The target was a secreted protein from Nocardia, possibly a single domain of it.

Target sequence: MRRITVPLWVIGAVLTGWLGPAAPANAESVQTTPLRTLTSGLCVGELAITAHSGSEPGVMGVSMPSVSSSIGVAPFSGACSFELILRWRNLDTGATGEERSDEVVGWIGCDVFDCRAWNISTGRGRVAVEVASNLPHSAGHAEIFVP

Starting binder, a 64-residue minibinder: PLSPEERLVAALEAQGLADLFRELRDAGALPDPYEQRLSPEEFDGENFRVFFDGDRLRAERDDN

Computed backbone of the complex, before any changes:
């Protein structure tokens, strides 16, 4: 009963083909180029994060995948860790922001549980994303449209 | 019978750390000079520092 029915159809237009969940509702999902970073314990971290948009207007979701790699094969008795820094800029509005993790401790936990995720109110527009580290690193980058 | 320092460097080179350090230095993303220290819990029960001497990865016991 809660359906909308428009008899006339609405003709109209149906609002034009505005018929249902338009593609923008799941608009984009993009993976950054890889962050490559030193970590504590002299491990090497390499990971790409995924940004996605379309679940809520003006909001970019960011998740760290379960895959991260350390080039160190048996990290010396300590955990490989670093602080992940996510920076973003809405290229259409000029808004910027920065999110920091408390500490990314080893990649193994991500394989067992969901990785850390953020929901960020960037505003609508094209958003440039940079994933970075508190230790010497080569940052990862992507751009994504946030409807 | 490698010394602890030599074992540490050999392990780090086998893991590609020297290549990453060089890559970061060439990109201007590695401070120069740069060193990282390991605590006793991280390696061999002693304090070590690891750094580049030219293009070579080195490790020294840090007795401080």
């Amino acid at each position: 009963m809660r359906r909308i029915t428009v008899p006339l159809w609405v003709i109209g237009a149906v609002l034009t083909g505005w018929l249902g969940p338009a593609a923008p509702a799941n608009a984009e999902s993009v993976q950054t180029t890889p962050l490559r970073t030193l970590t504590s314990g002299l491990c090497v971290g390499e990971l790409a994060i995924t940004a996605h948009s379309g679940s809520e207007p003006g909001v970019m979701g960011v998740s760290m995948p379960s895959v991260s790699s350390s080039i160190g094969v048996a990290p010396f008795s300590g955990a490989c860790s670093f602080e992940l820094i996510l920076r973003w800029r809405n290229l259409d509005t000029g808004a910027t922001g920065e999110e920091r993790s408390d500490e990314v401790v080893g990649w193994i936990g991500c394989d067992v549980f969901d990785c850390r995720a953020w929901n960020i109110s960037t505003g609508r527009g094209r958003v440039a994303v940079e994933v970075a580290s508190n230790l010497p690193h080569s940052a990862g980058h992507a751009e994504i449209f946030v409807p | 019978p490698l010394s602890p320092e030599e074992r540490l460097v050999a392990a780090l080179e086998a893991q590609g750390l020297a290549d990453l350090f060089r890559e970061l230095r060439d990109a201007g993303a590695l401070p120069d000079p740069y060193e990282q220290r390991l605590s006793p819990e991280e390696f061999d029960g002693e304090n070590f520092r690891v750094f580049f001497d030219g293009d070579r990865l080195r490790a020294e016991r840090d007795d401080n």

The target site comprised strand residues Arg36 to Ser40 and Leu42 to Val44, with Gly41, Val73, Pro75 to Ser77 and Pro136 to Ser138 in loops. All structures and binding outcomes were computed, not measured. Each variant was made by editing the template, the best binder up to that point, and was compared with it.

## Variant 1

p.Tyr34Arg+p.Leu38Phe was predicted to bind far more weakly than the template, and could not be placed reliably. On the binder's first strand, Tyr34 had covered target Leu38 and Pro136, while binder Leu38 had met target Gly41 and Leu42. Added charge or bulk may have disturbed these largely nonpolar contacts.

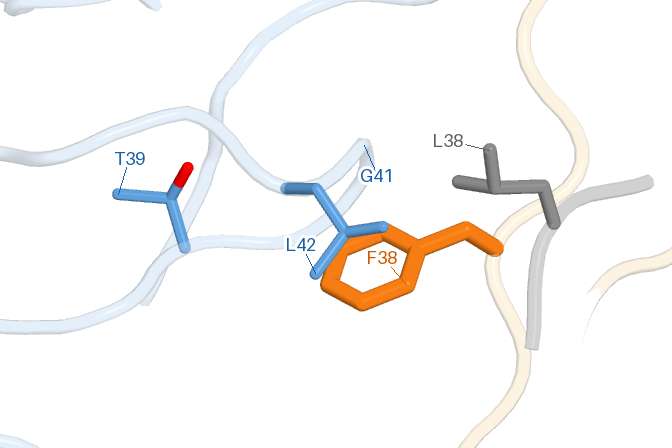
p.Leu38Phe overlaid on the template's pose near target Thr39, Gly41 and Leu42, with the old side chain gray, the new orange and target residues blue. Each close-up shows one of several predicted models, with close polar atoms joined by dashes; the text follows the consensus of the predictions, so the two can differ.

## Variant 2

Versus the template, p.Glu23Phe+p.Leu30Val+p.Gln36Asp was probably much the weaker binder. Its pose was uncertain. Phenylalanine could not keep binder Glu23's salt bridge with target Arg36, and shorter side chains replaced Leu30, against target Pro136, and Gln36, against target Leu42.

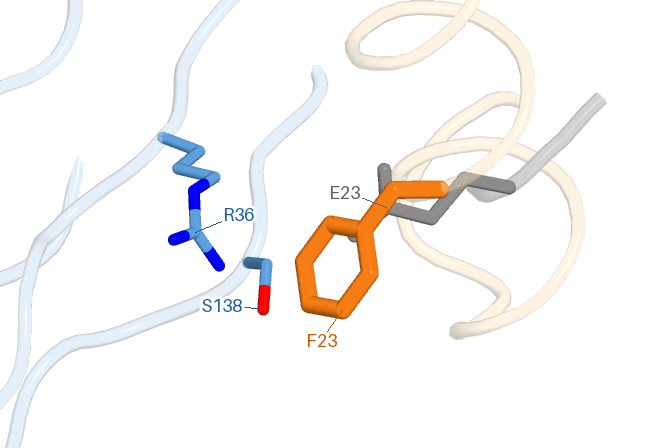
p.Glu23Phe with target Arg36 and Ser138.

## Variant 3

Edited by p.Leu8Ile+p.Tyr34Arg, the binder was expected to bind far less strongly, and no dependable complex emerged. Leu8, in the binder's first helix, had rested on target Phe76. Arg34 had now appeared in two large losses, suggesting that charge was unwelcome beside target Leu38 and Pro136.

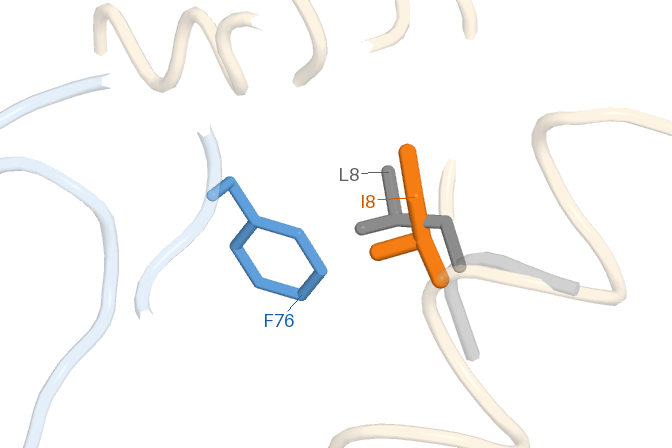
p.Leu8Ile overlaid on the template's pose beside target Phe76.

## Variant 4

p.Tyr34Asp+p.Leu38Asp+p.Glu42Arg probably impaired binding severely, leaving the pose unresolved. Two hydrophobic binder contacts became carboxylates, which are costly to bury. Binder Glu42 had bonded to target Ser77 backbone to backbone, so its replacement was harder to interpret.

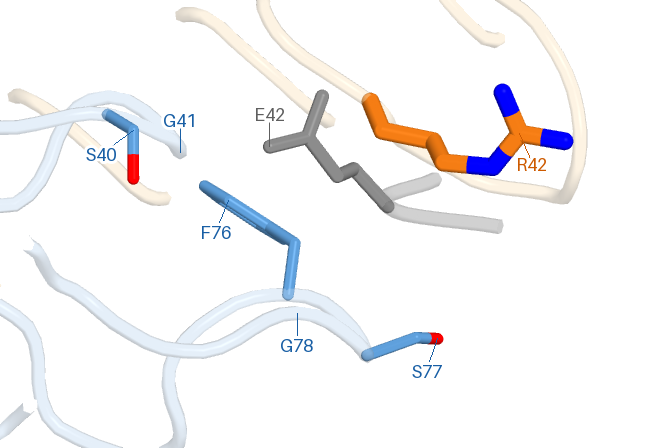
p.Glu42Arg overlaid on the template's pose near target Phe76, Ser77 and Gly78.

## Variant 5

With p.Gln15Asn+p.Glu41Lys+p.Glu42Gln, the binder was predicted to grip the target more tightly, and this variant became the template. Binder Gln15 had hydrogen-bonded to the backbone of target Val73, which Asn15 only grazed. The binder's loop gave up its bonds to target Ser77, but Gln42 bonded to the backbone of target Pro75 and lay against Phe76. Binder Gln36 also gained a bond to the backbone of target Gly41. The new contacts may have outweighed those lost, although no single edit could be credited.

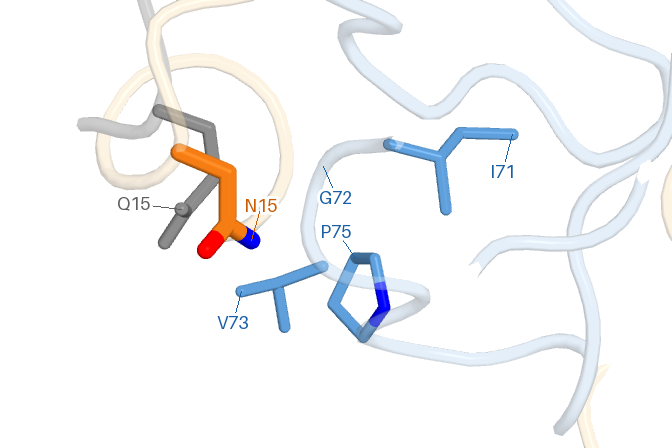
p.Gln15Asn with target Gly72, Val73 and Pro75.

## Variant 6

Binding was modelled for p.Leu30Gln+p.Gln36Phe, which hurt it greatly. No reliable pose was found. In the template, binder Gln36 bonded to the backbone of target Thr39 and Gly41, which a phenyl ring cannot do. The other edit made binder Leu30, a loop contact with target Pro136, polar.

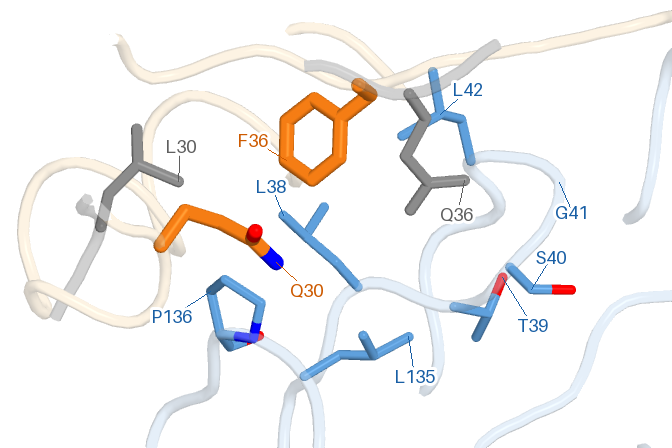
p.Gln36Phe+p.Leu30Gln overlaid on the template's pose near target Thr39, Gly41, Leu42 and Pro136.

## Variant 7

Against the template, p.Leu38Met+p.Phe43Met was computed to bind far more weakly. Binder Met38 kept target Leu42 but lost Gly41, and Met43 still met target Phe76. So small a change in contacts did not explain so large a loss.

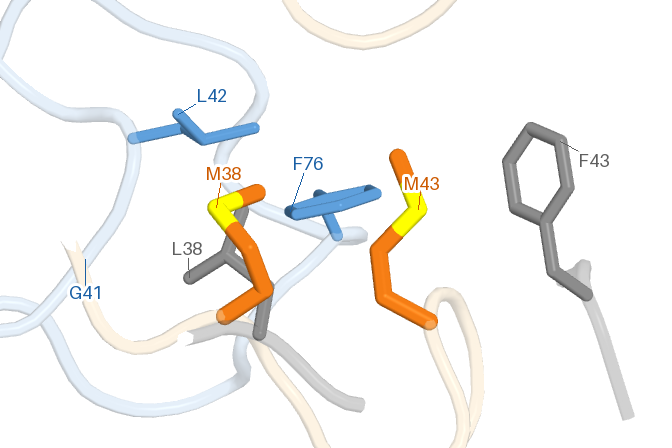
p.Leu38Met+p.Phe43Met with target Gly41, Leu42 and Phe76.

## Variant 8

The p.Leu8Ile+p.Leu17Met+p.Leu20Tyr variant was probably a far weaker binder, and its placement was doubtful. In the binder's second helix, Leu17 had covered target Leu42 and Val44, and Leu20 had met target Arg36, Leu38 and Val44. The replacements were still largely hydrophobic, so shape may have mattered.

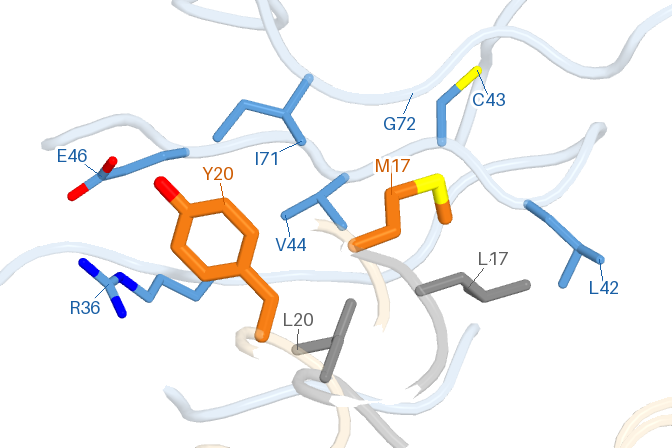
p.Leu20Tyr+p.Leu17Met with target Arg36, Leu42 and Val44.

## Variant 9

Edited by p.Ala11Glu+p.Phe21Met, the binder was expected to bind more strongly, and both edits entered the template. Binder Ala11 had touched target Phe76, whereas the longer Glu11 reached Pro75. Met21 preserved Phe21's contact with target Leu38, and the backbone of binder Lys41 gained a hydrogen bond to target Ser77. A better-seated loop may have contributed, but the edits were not separated.

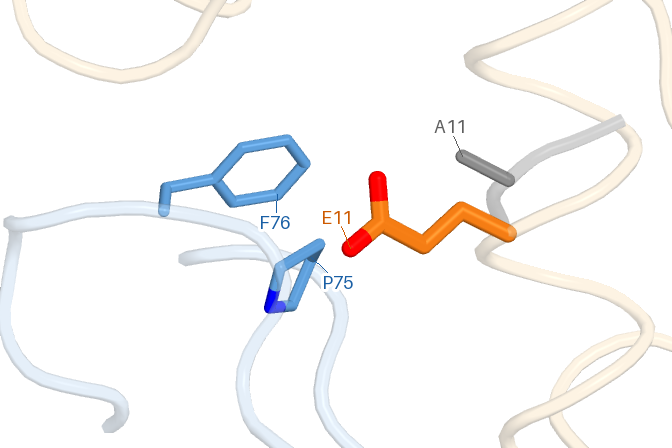
p.Ala11Glu with target Pro75 and Phe76.

## Variant 10

p.Leu17Ser+p.Arg49Val probably impaired binding sharply. Binder Ser17 only brushed target Leu42 and Val44, which leucine had covered, and binder Gln36 lost its bond to target Gly41. A new bond from binder Asn15 to the backbone of target Leu42 apparently did not compensate. Binder position 49 made no steady target contact before or after, making position 17 the likelier cause.

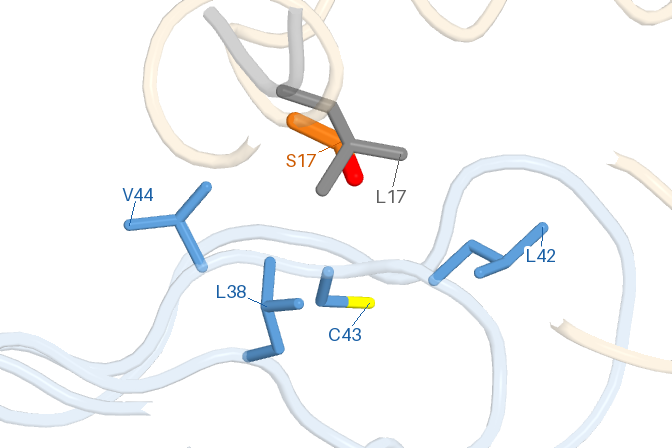
p.Leu17Ser with target Leu38, Leu42, Cys43 and Val44.

## Variant 11

Once p.Glu11Arg+p.Leu20Ala+p.Leu24Phe was made, the predicted grip was far looser. Binder Arg11 lost target Pro75, and Ala20 retained only target Val44 from leucine's broad footprint. Binder Leu24 had sat against target Leu38 and Pro136 to Ser138; Phe24 reached Arg36 and Thr37 but left Ser138. Neither that reach nor a new bond from binder Gln36 to the backbone of target Leu42 appeared to offset the losses.

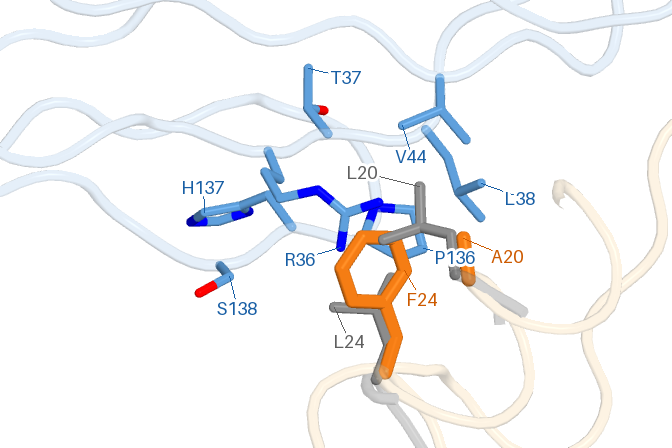
p.Leu24Phe+p.Leu20Ala with target Arg36, Leu38, Val44 and Pro136 to Ser138.

## Variant 12

p.Glu11Leu+p.Leu20Gln+p.Leu24Trp hurt modelled binding badly and gave no trustworthy pose. Besides altering the contact with target Pro75, it replaced the binder leucines around target Leu38 with an amide and a bulky indole, either of which may have fitted poorly.

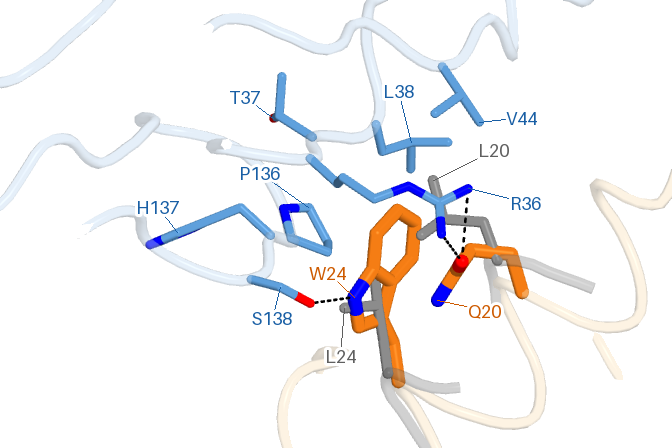
p.Leu24Trp+p.Leu20Gln with target Arg36, Leu38, Val44 and Pro136.

## Variant 13

Relative to the template, p.Leu17Thr+p.Gln36Asn was predicted to bind far more weakly. Binder Thr17 bonded to the backbone of target Leu42 but lost Val44. Binder Asn36, one methylene shorter than glutamine, made no steady contact, suggesting that reach mattered. Binder Lys41 also lost its bond to target Ser77.

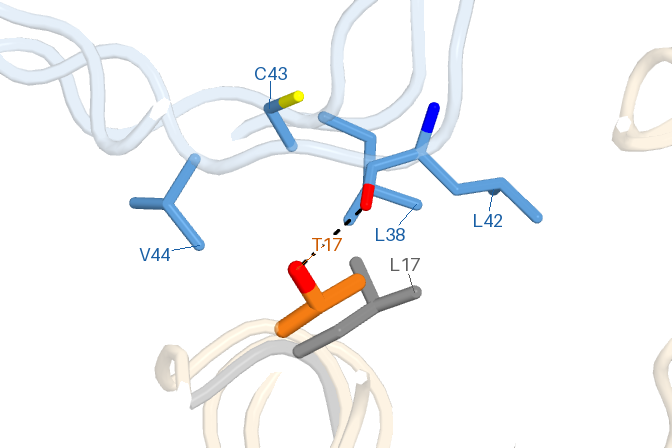
p.Leu17Thr with target Leu38, Leu42, Cys43 and Val44.

## Variant 14

p.Leu20Tyr+p.Leu30Trp probably gave a much weaker binder, with an unsettled pose. Large rings replaced the binder leucines facing the target's Arg36 to Leu38 stretch and Pro136, and may have crowded those surfaces.

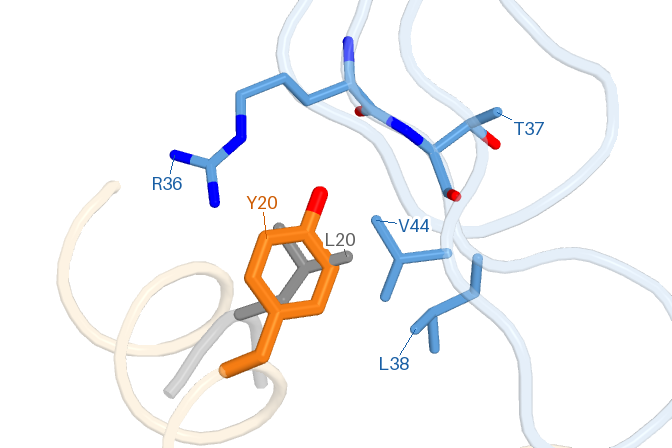
p.Leu20Tyr with target Arg36, Thr37, Leu38 and Val44.

## Variant 15

Edited by p.Leu20Phe+p.Tyr34Phe, the binder was expected to bind less strongly, though the loss was more moderate. Binder Phe20 kept all of leucine's partners, while Phe34 kept target Leu38 but lost Pro136. Binder Leu8 and Leu12 parted from target Phe76, and Leu24 from target Ser138, suggesting that the binder had shifted.

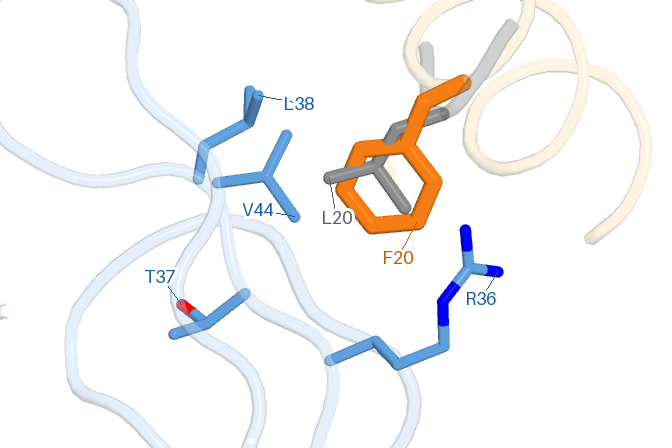
p.Leu20Phe with target Arg36, Thr37, Leu38 and Val44.

## Variant 16

p.Leu20Tyr+p.Leu24Gln+p.Gln42Tyr probably impaired binding greatly, and the complex could not be modelled with confidence. Binder Gln42 had lain against target Phe76, and both leucines against target Leu38. Every variant carrying Tyr20 had fared this way, although always with other edits.

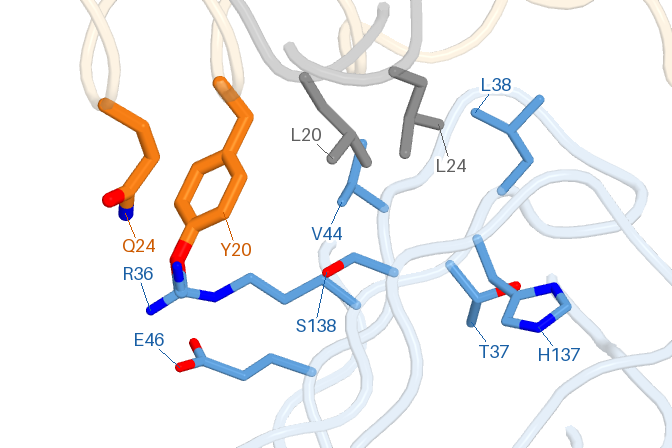
p.Leu20Tyr+p.Leu24Gln with target Arg36, Leu38, Val44, His137 and Ser138.

## Variant 17

With p.Leu24Gln+p.Gln36Ser, the binder was predicted to grip far more loosely and had no dependable pose. Binder Gln24 brought polarity to the contact with target Leu38 and Pro136, and Ser36 was probably too short to reach the backbone of target Thr39 and Gly41.

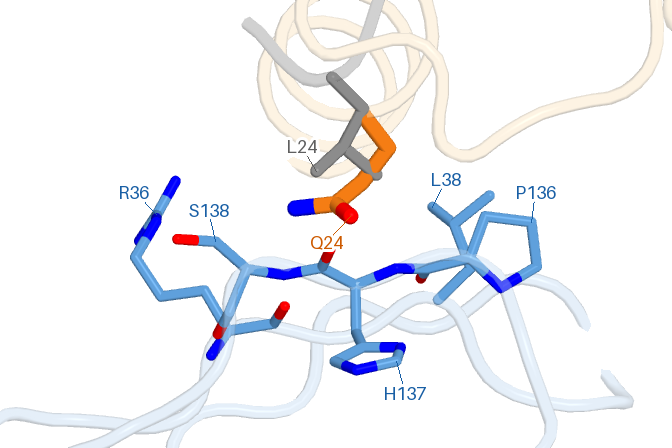
p.Leu24Gln overlaid on the template's pose near target Leu38 and Pro136 to Ser138.

## Final design

The best design was variant 9, carrying p.Ala11Glu+p.Gln15Asn+p.Phe21Met+p.Glu41Lys+p.Glu42Gln. It was predicted to bind far more strongly than the starting binder, with a confidently modelled interface.

Final sequence: PLSPEERLVAELEANGLADLMRELRDAGALPDPYEQRLSPKQFDGENFRVFFDGDRLRAERDDN

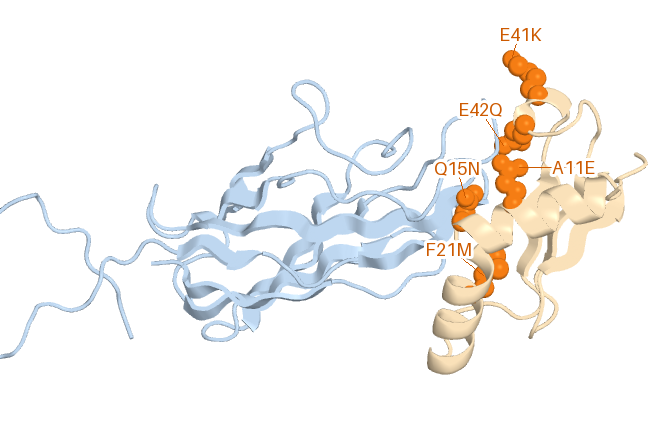
The final complex, with the target pale blue, the binder pale orange and side chains that differ from the start as orange spheres.

## What the target favored

Because edits always came in groups, preferences at individual positions remained inferences. The predictions favored close hydrophobic cover of target Leu38, Leu42, Val44 and Pro136, supplied by binder Leu17, Leu20, Leu24, Leu30, Tyr34 and Leu38, with support from Leu12, Met21, Pro31 and Val50. Binder Leu8, Leu12, Leu38 and Phe43 gathered around target Phe76.

Among polar contacts, they favored binder Gln36, long enough to bond with the backbone of target Thr39 and Gly41, and retained Glu23 opposite target Arg36. Both gains included polar or charged replacements near the target's Val73 to Ser77 loop, giving binder Glu11, Asn15, Lys41 and Gln42.

The predictions argued against charge at binder positions 34 and 38, polar residues at 17, 20, 24 and 30, large rings at 20, 24 and 30, and shortening Gln36. Even conservative swaps of the interface leucines accompanied predicted losses, so the target appeared to favor a matching shape as well as hydrophobicity.